# Sixteen mutants of a minibinder against a RidA family protein

The target is a RidA family protein from an Acidobacteriota bacterium.

Target sequence: MFSSTVTHGGLVYVSGKGEHGPGDISAHTVSVLNQIEAELKKAGSSMDKVLKVNVYLHDIKDYAAMNEVYRGRFGSRPPVRTTIATYGGIPGSSLVEIDAIAAL

Starting binder sequence: MEELSLKEAIKEFKKFLNKGDDYPVEIDIAAIEKAIDRALNKIEKENAPEYNLYIIAQDRDGNEKAAKVPVKKDKKVKEAKKAFKQ

Every structure and every binding outcome described here was computed; none has been measured in the laboratory.

## 1. I32V and Y54Q

The I32V, Y54Q mutant shows reduced predicted binding to the target. Y54 sits on the binder's first strand, where its ring lies against the target's I60, A85, T86 and Y87 while its backbone pairs with A85. Q54 keeps the backbone pairing but holds only I60 with its side chain. On helix 2, residue 32 makes just a glancing contact with the target's I84 either way. The likely reason is the loss of a broad aromatic surface to a smaller polar group, though the two mutations are not separated. The starting design remains the parent.

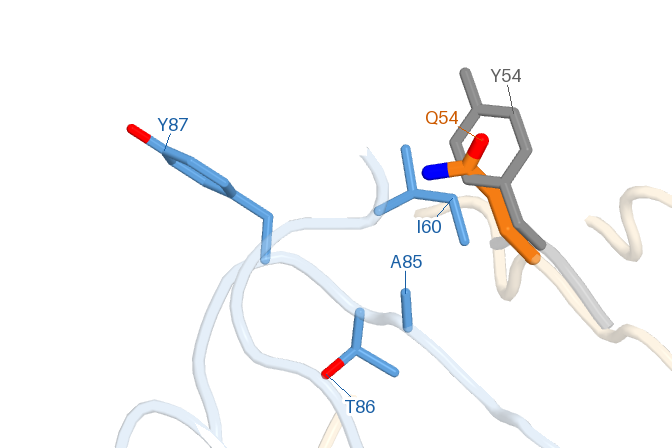
Close-up of Y54Q, with the old side chain in gray, the new one in orange and the target's I60, A85, T86 and Y87 in blue. The close-ups each come from a single predicted structure, whose polar contacts are dashed; only those that persist from model to model count as bonds in the text.

## 2. D28E, A35L and L53M

For the binder carrying D28E, A35L and L53M, the modelled association with the target is disfavored relative to the parent. The new contacts look attractive one by one. L35, on helix 2, reaches the target's Y56, T82 and I84, where A35 only grazed I84. E28, in the loop before that helix, forms a salt bridge with K52 in place of D28's hydrogen bond to Y56, and M53 on the strand reaches I84. Yet the binder's Y23 loses its hold on L51, and L17 leaves V80. Perhaps the bulkier side chains shift the binder at the expense of its loop. The parent is unchanged.

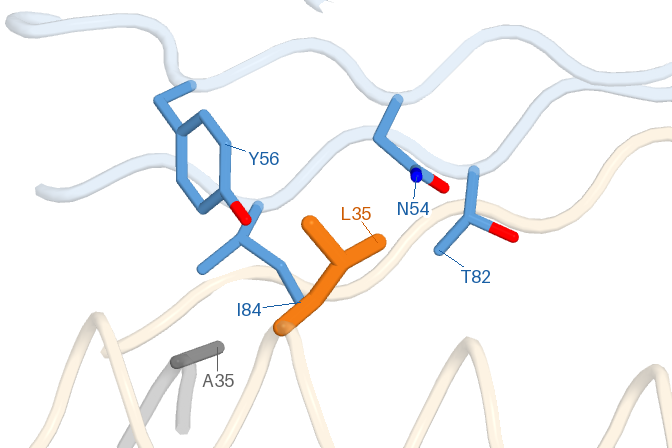
Close-up of A35L, with the old binder laid onto the new pose and the target's N54, Y56, T82 and I84 drawn.

## 3. L17F, D28E and I55L

If the binder undergoes L17F, D28E and I55L, its complex with the target is predicted to form less readily. L17, on helix 1, rests on the target's V80; F17 makes only light contact with T82. E28 gains a salt bridge with K52 and a hydrogen bond to T82, and L55, on the strand, now packs against I84. Against those gains, Y23 again gives up both its hydrogen bond to the L51 backbone and its packing there. The larger ring at position 17 may fit poorly beside V80, but no single mutation can be blamed. The parent stays in place.

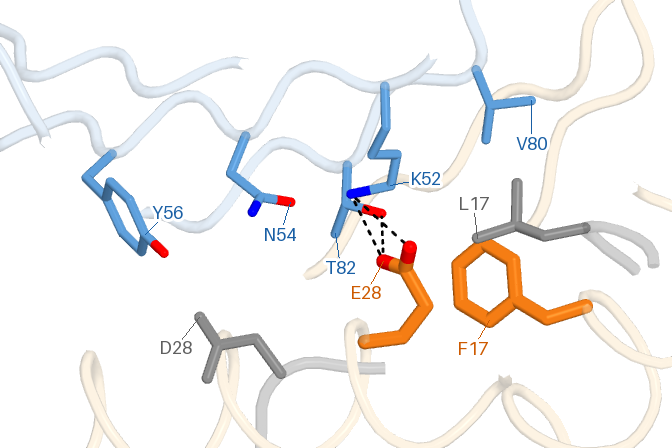
Close-up of D28E and L17F, with the target's K52, N54, Y56, V80 and T82 drawn.

## 4. Y54R, I56L and D59F

With Y54R, I56L and D59F, binding comes out much weaker than for the parent in the prediction. All three sit on the first strand. In the parent, Y54 covers I60, A85, T86 and Y87, I56 packs on the target's Y63 and pairs with T83 through its backbone, and D59 has no lasting contact. The mutant's complex has no reliable modelled arrangement, so its new contacts cannot be read. Placing a charged, flexible arginine where an aromatic ring was buried is a plausible cause, but the other two mutations may share it. The parent is kept.

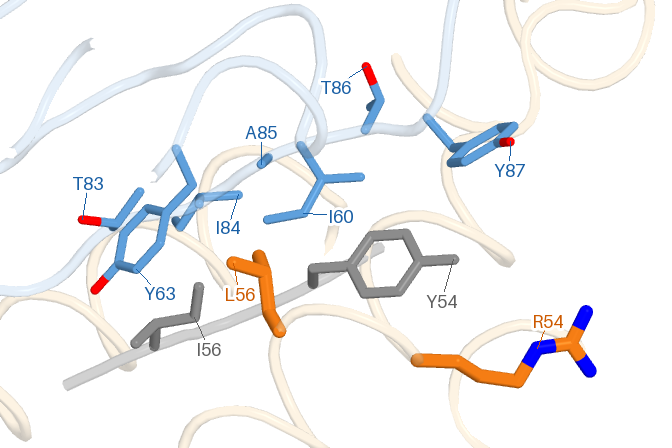
Close-up of Y54R and I56L, with the mutant laid onto the earlier design's pose and the target's I60, Y63, T83, I84, A85, T86 and Y87 drawn.

## 5. E26D and R38W

If E26D and R38W go ahead, the parent is expected to be roughly matched as a binder of the target. R38, on helix 2, only brushes the target's H58. W38 spreads over Y56, T86, G89, I90, P91 and E97, a much larger contact. E26, in the loop, touches K52 lightly, and D26 loses even that. Y54 also gives up its packing on T86, which may offset part of what the tryptophan gains. With no clear advantage, the mutant is not carried forward.

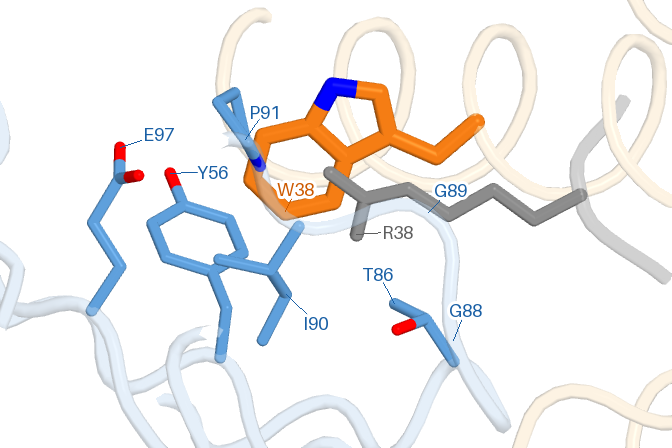
Close-up of R38W, with the target's Y56, T86, G88, G89, I90, P91 and E97 drawn.

## 6. I55G and R60I

The I55G, R60I mutant shows greatly reduced predicted binding to the target. R60, in the loop after the first strand, hydrogen-bonds to the backbone of the target's R77 and P78 and lies along R77 and V80, despite sharing R77's positive charge. Isoleucine cannot make those hydrogen bonds. I55, on the strand, touches T82 and T83 only lightly, but glycine removes its side chain altogether and tends to loosen a strand. Either change could contribute. The modelled complex is too uncertain to show what replaces the old contacts, and the parent stands.

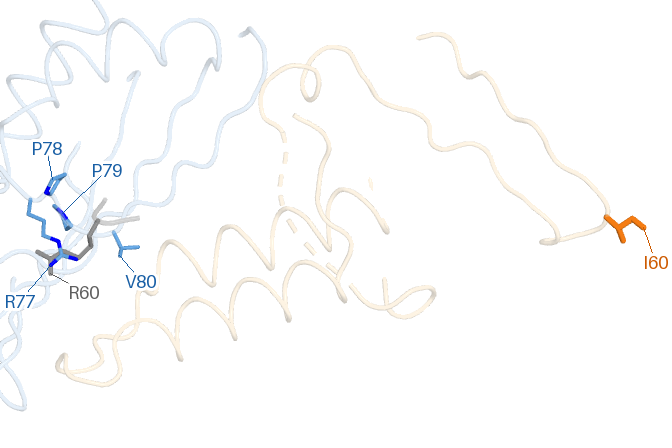
Close-up of R60I, with the mutant laid onto the earlier design's pose and the target's R77, P78, P79 and V80 drawn.

## 7. I55Q and E64V

For the binder carrying I55Q and E64V, the predicted association with the target is strongly disfavored relative to the parent. I55 is the same strand residue beside T82 and T83, and glutamine swaps its greasy side chain for a polar one. E64, on the second strand, hydrogen-bonds to the target's Y63, which valine's side chain cannot do. Both changes remove something useful on paper, and their shares cannot be told apart. Again the model gives no dependable placement for the mutant. The parent is retained.

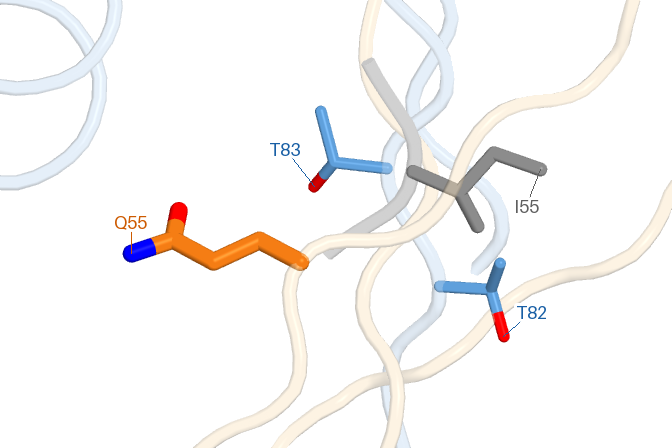
Close-up of I55Q, with the mutant laid onto the earlier design's pose and the target's T82 and T83 drawn.

## 8. L53A and Q58L

If the binder undergoes L53A and Q58L, its complex with the target is expected to form less readily. Q58, near the end of the first strand, pairs with the target's R81 through its backbone and also hydrogen-bonds to it through its side chain. L58 keeps the backbone pairing and the packing but loses the side-chain hydrogen bond. A53 touches only A85, where L53 also reached T86. The simplest reading is that a polar partner for R81 is missed, with the trimmed leucine possibly adding to the loss. The parent does not change.

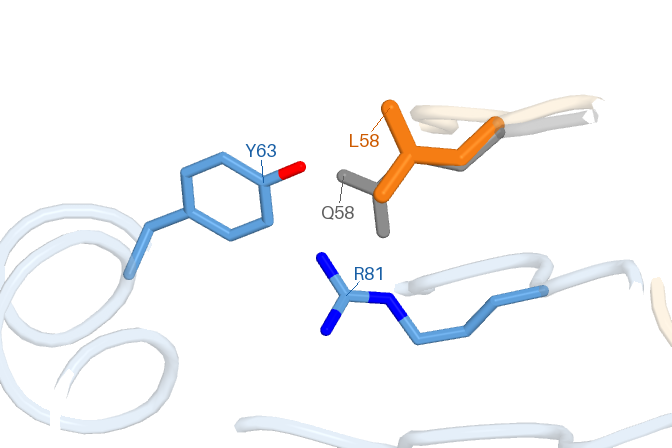
Close-up of Q58L, with the target's Y63 and R81 drawn.

## 9. A35G and N52E

With A35G and N52E, binding comes out stronger than for the parent in the prediction. Neither residue gains a contact of its own: G35, on helix 2, still grazes I84, and E52, at the start of the strand region, still lightly touches A85 and T86 while losing Y87. The differences lie in the loop, where Y23 moves onto K52, D28 forms a salt bridge with K52, and I27 reaches I101, while V25 lets go of K52 and V80. The contacts do not say which mutation matters. This mutant becomes the new parent.

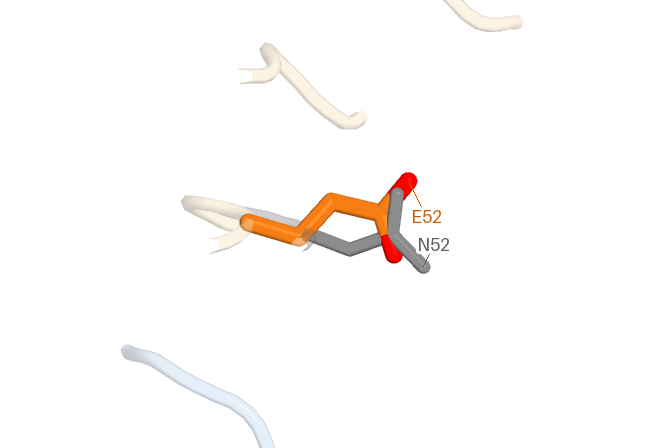
Close-up of N52E, where no target residue is close enough to be drawn.

## 10. D22G and I56M

If D22G and I56M go ahead, the parent is predicted to be the better binder of the target. M56 keeps the strand pairing with T83 and packs on I60, Y63 and T83, more than I56 did with Y63 alone. G22, in the loop, loses D22's light touch on L11 and L51, and neighboring Y23 comes off K52. More contacts at position 56 do not rescue the mutant; a flexible glycine may unsettle the loop, though this is only a guess. The parent from mutant 9 remains.

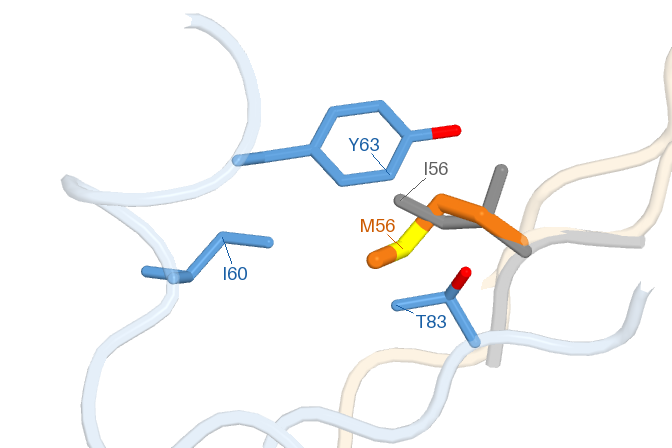
Close-up of I56M, with the target's I60, Y63 and T83 drawn.

## 11. Y23K and K42I

The Y23K, K42I mutant shows reduced predicted binding to the target. Y23 lies in the loop against the target's L51 and K52. K23 merely skims V80, and its positive charge is a poor match for a site next to K52. On helix 2, K42 has no lasting contact in this parent, whereas I42 packs on G88. That gain does not make up the difference, and losing the tyrosine is the likelier cause. The parent is kept.

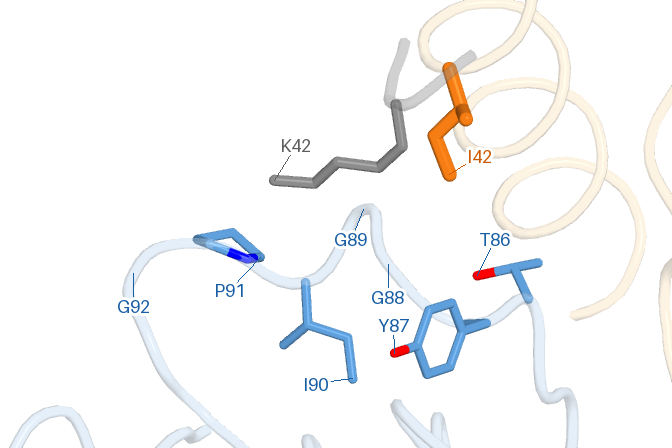
Close-up of K42I, with the target's T86, Y87, G88, G89, I90, P91 and G92 drawn.

## 12. R38D and L53A

For the binder carrying R38D and L53A, the modelled association with the target is heavily disfavored relative to the parent. In this parent, R38 forms a salt bridge with the target's E97, and L53 packs on I84 and T86. D38 touches nothing lastingly, and A53 only brushes A85. Reversing the charge opposite an acidic residue probably hurts, and the smaller side chain at 53 may add to it. The parent is unchanged.

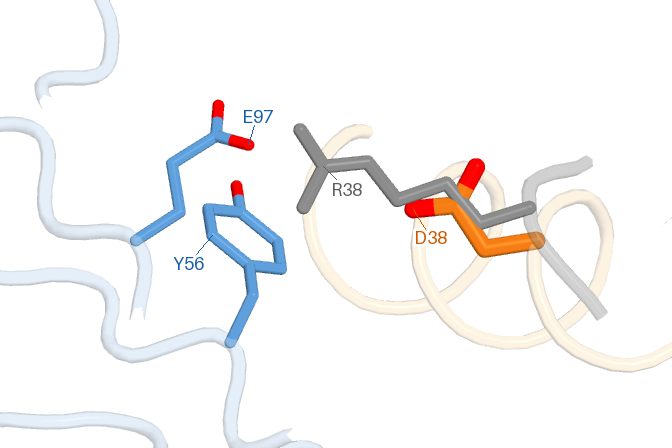
Close-up of R38D, with the target's Y56 and E97 drawn.

## 13. R38E, L53S and Q58M

If the binder undergoes R38E, L53S and Q58M, its complex with the target is predicted to form far less readily. Three interface residues change together: R38 with its salt bridge to E97, L53 with its packing on I84 and T86, and Q58 with its hydrogen bonds to R81. Glutamate sets a negative charge facing E97, which probably contributes, but the individual effects cannot be separated. No trustworthy modelled pose exists to show the new contacts. The parent stays.

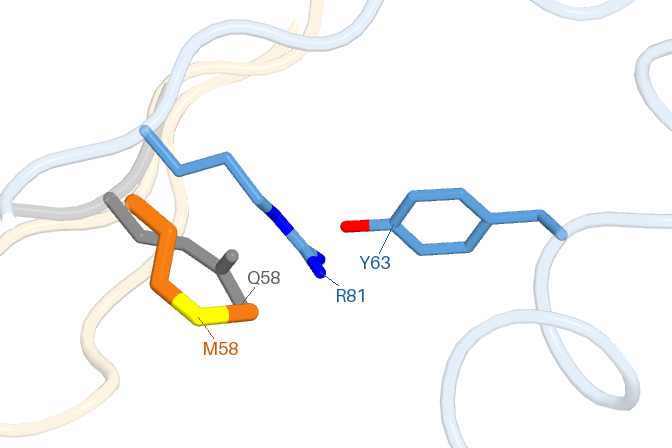
Close-up of Q58M, with the target's Y63 and R81 drawn.

## 14. I32Y and E52M

With I32Y and E52M, binding comes out weaker than for the parent in the prediction. Y32, on helix 2, lightly touches T82 as well as I84, and M52 keeps only a faint contact with A85. Elsewhere K34 picks up a salt bridge with the target's D99, while R60 leaves P79. These contacts do not explain the result. The parent is retained.

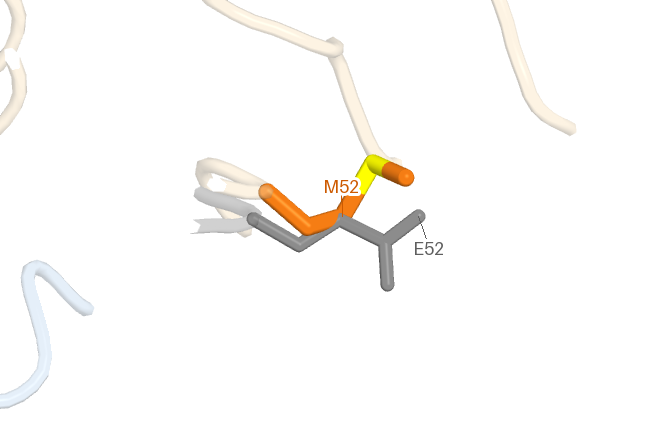
Close-up of E52M, where no target residue is close enough to be drawn.

## 15. E46K, D59N and E79D

If E46K, D59N and E79D go ahead, the parent is expected to be outperformed as a binder of the target. K46 on helix 2 and D79 on helix 3 have no lasting target contact, just like the residues they replace, and N59 brushes V80 as D59 did. The loop shifts instead: Y23 regains its hydrogen bond to the L51 backbone, P24 packs on L51 and V25 on L11, while the salt bridge between D28 and K52 is lost. Which mutation helps remains open. This mutant is carried forward as the parent.

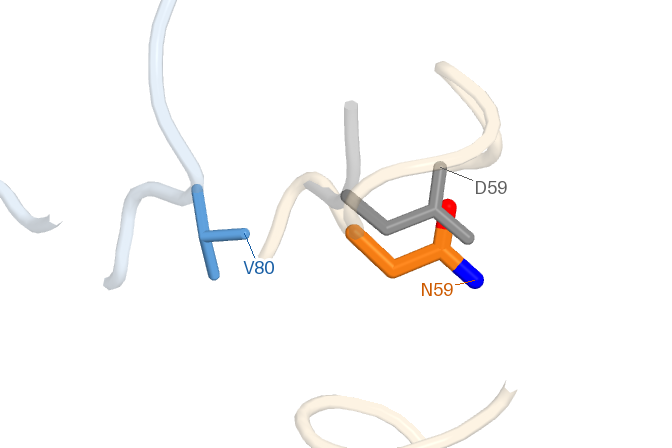
Close-up of D59N, with the target's V80 drawn.

## 16. I27V, K42I and N63E

The I27V, K42I, N63E mutant shows reduced predicted binding to the target. V27, in the loop, stays on K52 but trades V80 for I101. I42 packs on G88 just as K42 does, and residue 63 has no lasting contact before or after. D28 regains its salt bridge with K52, but Y23 loses its hydrogen bond to L51 and V25 leaves L11. The disturbed loop may account for the drop. The parent is not replaced.

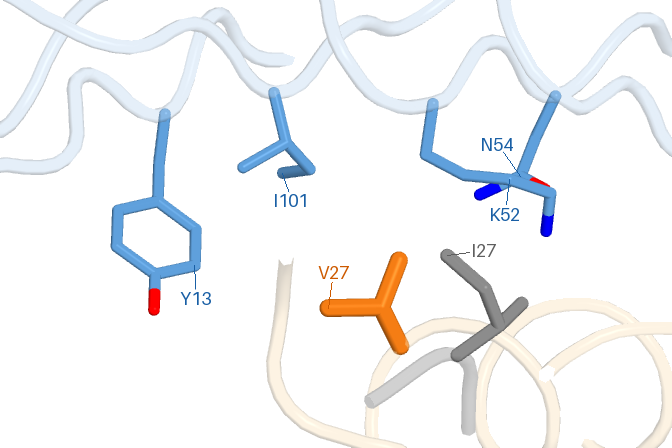
Close-up of I27V, with the old binder laid onto the new pose and the target's Y13, K52, N54 and I101 drawn.

## The final design

The best design is mutant 15, which carries A35G, E46K, N52E, D59N and E79D. It is predicted to bind far better than the starting binder.

Final binder sequence: MEELSLKEAIKEFKKFLNKGDDYPVEIDIAAIEKGIDRALNKIEKKNAPEYELYIIAQNRDGNEKAAKVPVKKDKKVKDAKKAFKQ

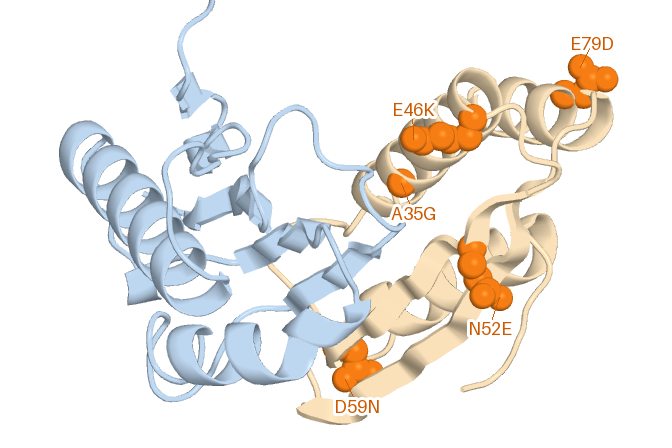
The whole final complex, with the target in pale blue, the binder in pale orange and the side chains that differ from the start as orange spheres.

## What this target wants from a binder

The predictions favor a binder whose first strand pairs with the target's strand at R81, T83 and A85. Along it, position 54 wants a broad aromatic such as tyrosine over I60 and A85; glutamine and arginine both came with losses. Positions 55 and 56 are best left as isoleucine, since every replacement tried there sat in a weaker mutant, with glycine and glutamine at 55 among the worst. Position 58 wants a polar side chain that can hydrogen-bond to R81, as both leucine and methionine accompanied a loss. Leucine at 53 also looks worth keeping, though it was never changed alone.

On helix 2, position 38 should avoid acids, because E97 lies opposite: arginine forms a salt bridge there, and tryptophan was roughly neutral. Position 35 seems to prefer a small residue, and lysine at 42 is the safer choice even though isoleucine also reaches G88. In the loop, tyrosine at 23 belongs against L51, beside apolar neighbors at 24, 25 and 27.

Two cautions remain. Extra contacts do not guarantee a better prediction, as A35L and I56M show. And the mutations that brought gains came in groups and made little direct contact, so their individual worth is still unknown.